A nanobody against chorismate–pyruvate lyase

The starting design is a nanobody of 114 residues that sits against a patch of helices and loops on its target, chorismate–pyruvate lyase. All structures and outcomes here are computed predictions, untested by experiment.

Target sequence: MVNDVLWRAAPPALPDSMLDCLTEPASLSLRLQAGGRRFAVSVLSQGEDRVQADEAEALGLPEGQPMYARHVLLTLDDMPVVYARSAARPDCPAWLPVLRRGSRSLGLTLFGELPELDREPLRYGWLADGHPLAAAAARVQPAAGYPARRCRFLLGGSPLLLTELFLPALEDFL

Starting nanobody: DVQLQESGGGLVQAGGSLRLSCAASGSISSFSYIGWWRQAPGKEREFVARISRSGSTNLADSVKGRFTISIDSAENTLALQMNRLKPEDTAVYYCFAYRGSLYWGQGTQVTVSS

Predicted structure:
Amino acid sequence: MVNDVLWRAAPPALPDSMLDCLTEPASLSLRLQAGGRRFAVSVLSQGEDRVQADEAEALGLPEGQPMYARHVLLTLDDMPVVYARSAARPDCPAWLPVLRRGSRSLGLTLFGELPELDREPLRYGWLADGHPLAAAAARVQPAAGYPARRCRFLLGGSPLLLTELFLPALEDFL
Amino acid sequence: DVQLQESGGGLVQAGGSLRLSCAASGSISSFSYIGWWRQAPGKEREFVARISRSGSTNLADSVKGRFTISIDSAENTLALQMNRLKPEDTAVYYCFAYRGSLYWGQGTQVTVSS
């Protein structure tokens, strides 16, 4: 119920260029690199974190449980344009080697380098007041809310949940 | 299976103009981005210009105001109009397209003499 209200099959209403980018069926990172600006990944944190309320069903863990998370900014010409969280179960041997690749874009790995990966359909949302990722994104680039997409990946049945929030500056680059 | 073929390169004097074209094997409207990169001898490939599916354009600072990128939907071709050419514009110009992956043409030589 909570996930159905927040994370939907249909994207939120957006300007055409933002909508086209949000609904990218492949790697967002590769798409951003193709736009002609200097792309980089800035790792904000990685390690132990806590399951968020809207992640619990997807990860099969109760809210507040310890888990592994990685938070990055995707930048174009040093401007943050995407805030991303990768979430996995703690001590998952399948995902931890992938997640511990330093500044490498996880999206490129997930959409291109792991052909045995089971990828579920993208879900879309609008993240605003009260959501922990909206609060984190606001510390980087304030806005009333953030268009977002989320995808669950399965590697050997073990889930990884990738959530990508669009920051306001992204539109200037599209 | 995307094929991109450039044409329109050549030798031109500084201050002159050239128009490059890129023909695509599929519909140009299917690409999220289509555009141009260039590579001068001994240098890395650098971005020149691209146009998005929505029609928005991005041009490198070094060519803004001199180059114009456009799509001819009837001919299914991409064009790069290059005006006020400088010797530093000398390079092989590559057409590129993005649709889930990157695709590249073979390149066309542009030489600007002083």

Residues are numbered sequentially along each chain, without an antibody numbering scheme. In the binder's CDR1, S32 and Y33 meet target R31, and Y33 extends over target A34 and G35. In CDR2, R50 and N58 hydrogen-bond to the target's backbone, N58 also bonds to target R37, and R53 pairs with target D20. CDR3 brings Y98 and L102 against target L30. From the framework, F47 rests on target G36, and K64 lies near the like charge of target R37. Each design below makes one change to the incumbent, the best binder so far.

The first design carries L102→Q, replacing a CDR3 leucine that rests on target L30. Predicted binding is essentially unchanged, and the starting design remains the incumbent. Glutamine also lies against L30, which suggests that its methylene groups can stand in for leucine at this contact.

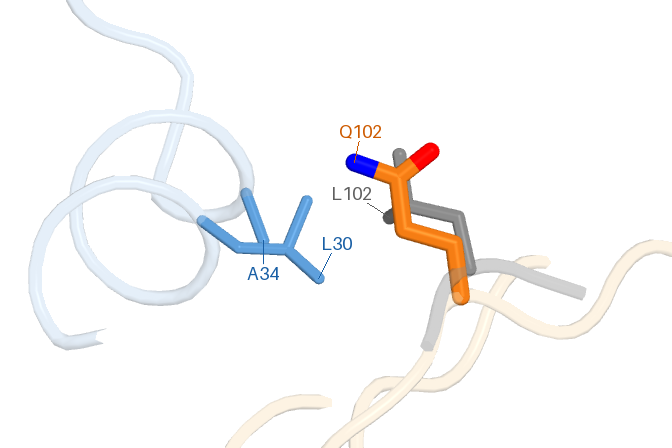
Binder change L102→Q beside target L30 and A34, with the old side chain in gray, the new one in orange and target residues in blue. Each close-up shows one of several predicted models, with close polar atoms joined by dashes; the discussion ignores those that don't recur across predictions.

Y33→L alters the CDR1 tyrosine that covers target R31, A34 and G35. Predicted binding stays about level, so tyrosine is kept. Leucine touches R31 and A34, while binder F47 picks up G35. Binder S32 moves its hydrogen bond to target E24 while resting against R31, and binder Y98 loses its bond to E24 and its contact with A34. In this setting, the gains and losses seem to balance.

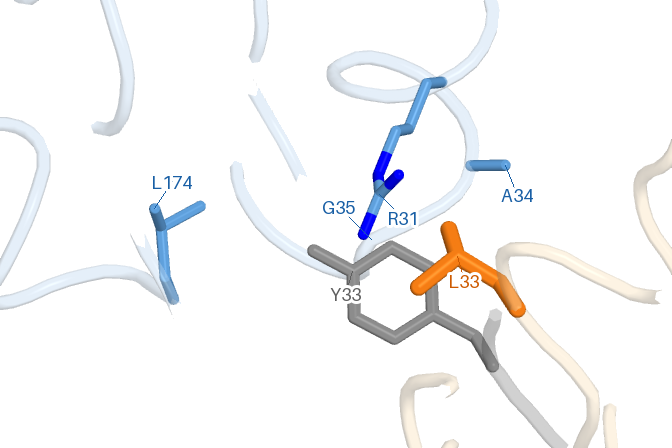
Binder change Y33→L with target R31, A34, G35 and L174.

In CDR3, binder Y98 hydrogen-bonds to target E24 and lies against E24, L30, R31 and A34. With Y98→W, predicted binding is greatly reduced, and the change is dropped. No reliable placement of the nanobody emerges, so the cause can only be inferred: tryptophan lacks the hydroxyl, and its larger ring system may fit this site poorly.

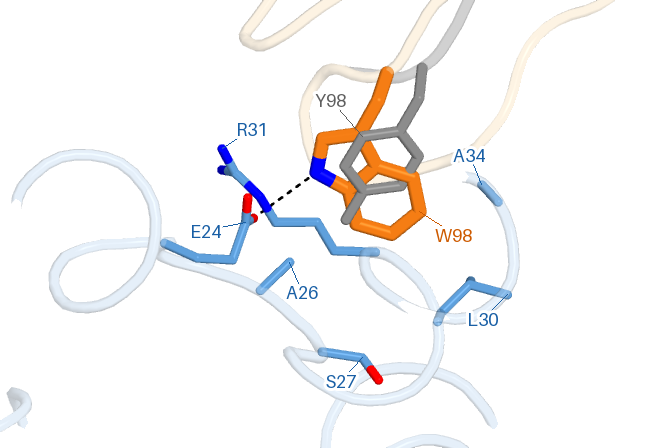
Binder change Y98→W among target E24, A26, S27, L30, R31 and A34.

R50→P replaces the CDR2 arginine that hydrogen-bonds to the backbone of target G35 and F173. Predicted binding falls sharply, and the incumbent stands. How this design would sit is uncertain. Proline cannot donate hydrogen bonds to backbone carbonyls as arginine does, and it may also distort the strand that carries it.

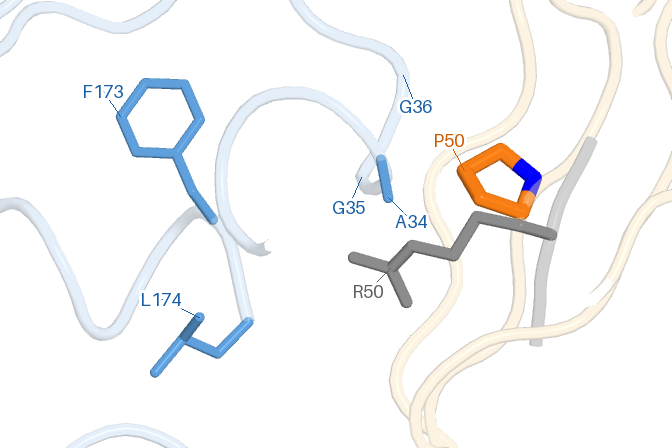
Binder change R50→P, overlaid on the incumbent's pose, with target A34, G35, G36, F173 and L174.

Y98→N puts a small amide in place of the binder ring that spans target E24, L30, R31 and A34. The result is a large reduction in predicted binding, and tyrosine stays. The design has no well-defined position on the target. Asparagine can form hydrogen bonds, but it is probably too short to reach E24 and too small to cover the surface beneath the ring.

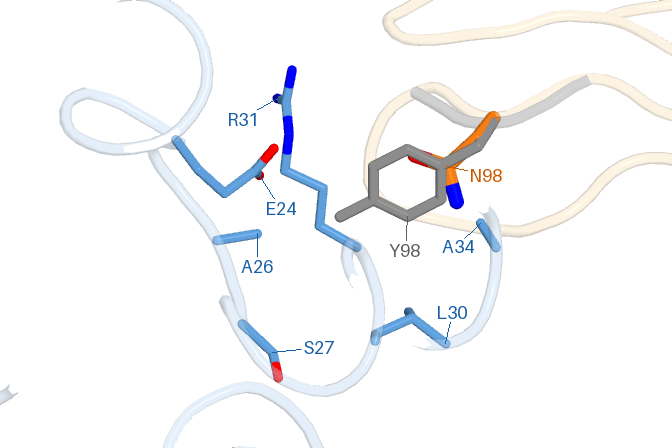
Binder change Y98→N, overlaid on the incumbent's pose, with target E24, A26, S27, L30, R31 and A34.

Binder R53, in CDR2, forms a salt bridge with target D20. The change R53→I strongly reduces predicted binding and is set aside. There is no dependable bound arrangement to inspect, but a short, branched hydrocarbon offers nothing to a carboxylate, so the lost charge pair is a likely cause.

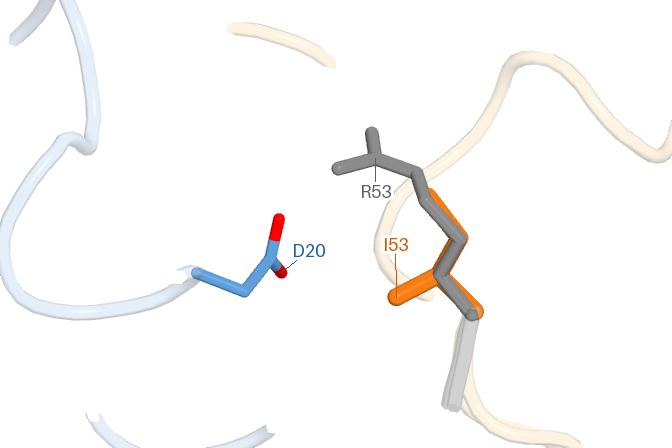
Binder change R53→I beside target D20.

L102→K exchanges the CDR3 leucine on target L30 for a lysine. Predicted binding is improved, and this design becomes the incumbent. Lysine keeps the L30 contact and also reaches target A34, while binder R53 now lies against its partner, target D20. Glutamine brought the same R53 contact without benefit, so the reach to A34 is the likelier explanation. No salt bridge appears for the lysine, which may be contributing mainly through its long hydrocarbon stem.

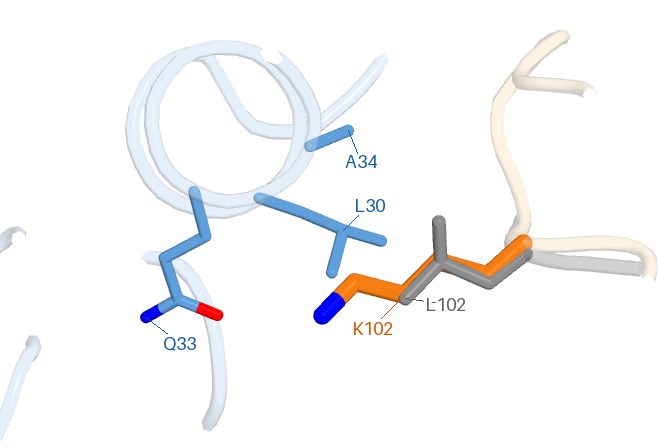
Binder change L102→K with target L30, Q33 and A34.

With K102 in place, S32→D changes the CDR1 serine that hydrogen-bonds to target R31. Predicted binding is much the same, and serine is retained. Aspartate rests against R31 and forms a salt bridge with it, but also comes near the negative charge of target E24. Binder Y33 loses touch with R31, and binder R53 sits less snugly on target D20. Repulsion and looser packing plausibly cancel the value of the new bridge.

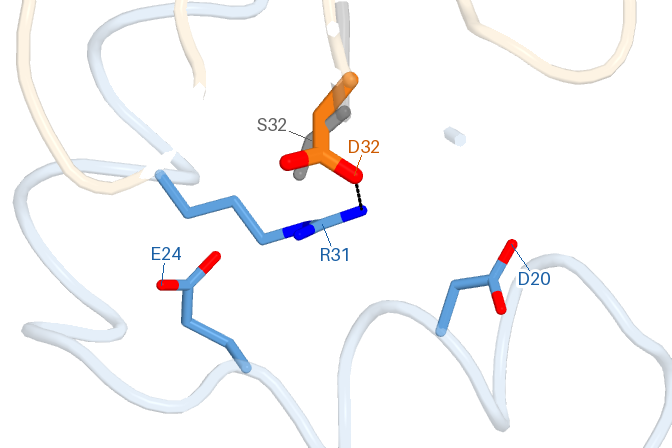
Binder change S32→D with target D20, E24 and R31.

G100→S adds a side chain at a CDR3 glycine that only grazes target E24, A26 and L30. This leaves predicted binding effectively unchanged, and the incumbent holds. The serine hydrogen-bonds to E24, while binder Y98 gives up its own bond to E24 for one to the backbone of target R31. Binder R53 also loses its close packing on target D20. The design appears to reshuffle interactions with little net gain.

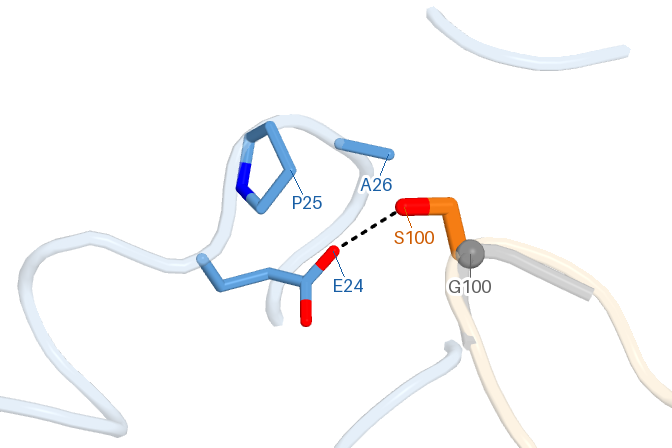
Binder change G100→S with target E24, P25 and A26.

R53→K substitutes lysine for the binder arginine that both lies against target D20 and forms a salt bridge with it. Predicted binding is reduced, so arginine stays. Lysine preserves the bridge but not the packing. Taken with the much larger loss for isoleucine, this suggests that positive charge does much of the work here and that arginine's broad, flat guanidinium group adds a closer fit.

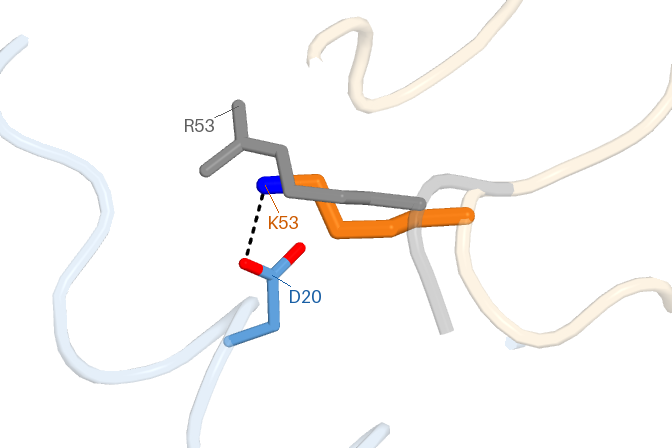
Binder change R53→K beside target D20.

S54→G removes the side chain of a CDR2 serine that touches target S17. Predicted binding improves, and the new incumbent carries L102→K + S54→G. Glycine makes no consistent contact with the target, but binder R50 now settles against target G35. The contacts at position 54 do not explain the gain; glycine's backbone freedom may let CDR2 seat itself better.

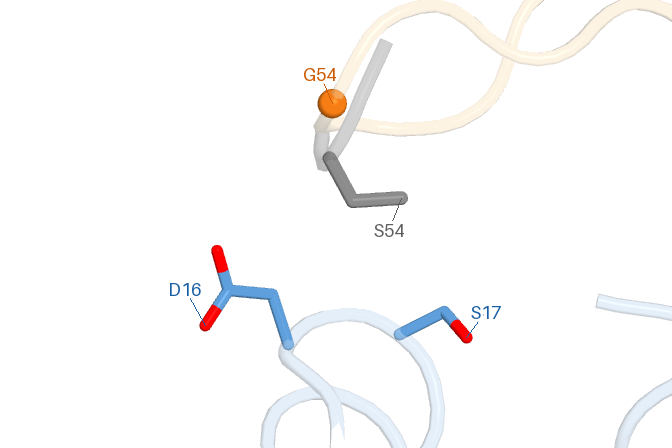
Binder change S54→G with target D16 and S17.

K102→Q replaces the binder lysine that lies across target L30 and A34. Predicted binding is reduced, and lysine is kept. Glutamine touches only L30, as it did in the first design. The comparison supports the idea that reaching A34 sets lysine apart from both leucine and glutamine, although a role for its charge cannot be excluded.

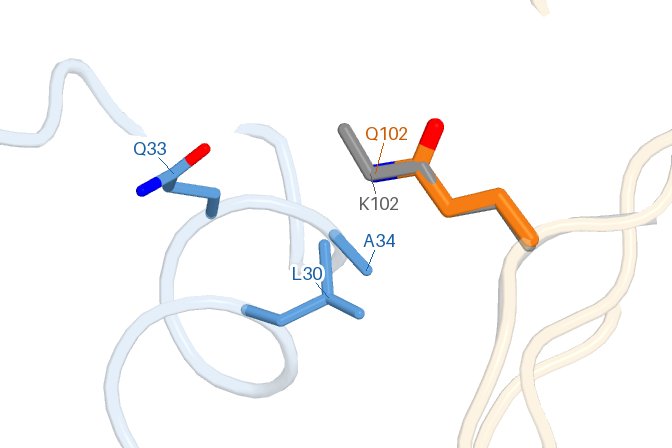
Binder change K102→Q with target L30, Q33 and A34.

Y33→W enlarges the CDR1 ring that rests on target R31, A34 and G35. A steep reduction in predicted binding follows, and the incumbent remains. The design cannot be placed on the target with confidence. Alanine and glycine leave the target's backbone close to the surface, and the bulkier indole may find too little room against it.

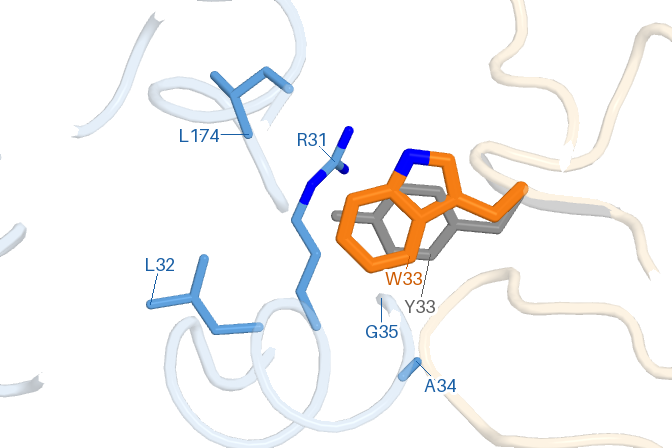
Binder change Y33→W with target R31, L32, A34, G35 and L174.

Y33→L, now made alongside binder K102 and G54, again replaces the tyrosine over target R31, A34 and G35. Predicted binding is greatly reduced, and the change is not kept. Leucine touches only A34. Binder R50 loses both its hydrogen bond and its packing at G35, and binder K102 no longer reaches A34. A change that was neutral in the starting design thus removes contacts gained since, which suggests that the improved fit depends on the tyrosine.

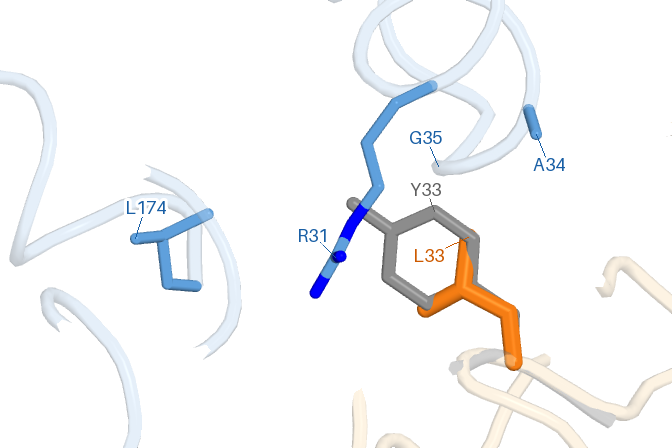
Binder change Y33→L with target R31, A34, G35 and L174.

Y98→L puts an aliphatic side chain where the binder tyrosine bonds to target E24 and covers target L30, R31 and A34. Predicted binding drops far below the incumbent's, and tyrosine is retained. No trustworthy pose is found. Since tryptophan, asparagine and leucine all fare badly, the site probably needs tyrosine's particular pairing of a flat ring with a terminal hydroxyl.

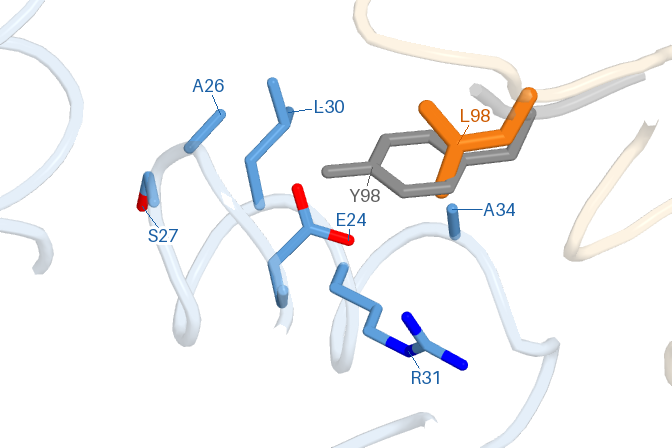
Binder change Y98→L, overlaid on the incumbent's pose, with target E24, A26, S27, L30, R31 and A34.

The best design overall is L102→K + S54→G: DVQLQESGGGLVQAGGSLRLSCAASGSISSFSYIGWWRQAPGKEREFVARISRGGSTNLADSVKGRFTISIDSAENTLALQMNRLKPEDTAVYYCFAYRGSKYWGQGTQVTVSS

Its predicted binding is greatly improved over the start, though the modelled interface is only moderately confident. Around the central contacts, binder W37 and F47 rest on target G36, binder F96 meets target A34, and binder S56 hydrogen-bonds to the backbone of target L174.

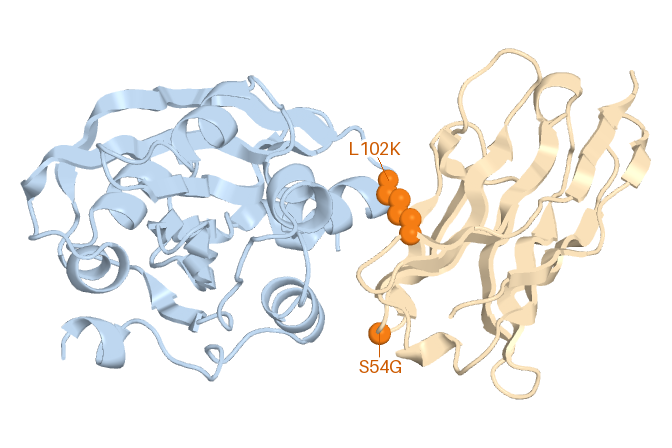
The whole final complex, with the target in pale blue, the binder in pale orange and the side chains that differ from the start as orange spheres.

Against this target, the predictions favor a binder that covers the stretch from L30 to G35 and makes polar contacts around it. Tyrosines at binder positions 33 and 98 provide the cover, the latter also bonding to target E24. Arginine suits binder position 50, for the backbone of target G35 and F173, and position 53, for target D20. Lysine is preferred at binder position 102, apparently for its reach to target A34, and glycine at 54, perhaps for its flexibility.

The predictions disfavor tryptophan in place of either tyrosine, leucine or asparagine at 98, proline at 50, and isoleucine or even lysine at 53. Leucine at 33 is tolerated in the starting design but costly once K102 and G54 are present. Aspartate at 32 and serine at 100 bring no predicted advantage, probably because their new polar contacts come at the expense of existing interactions.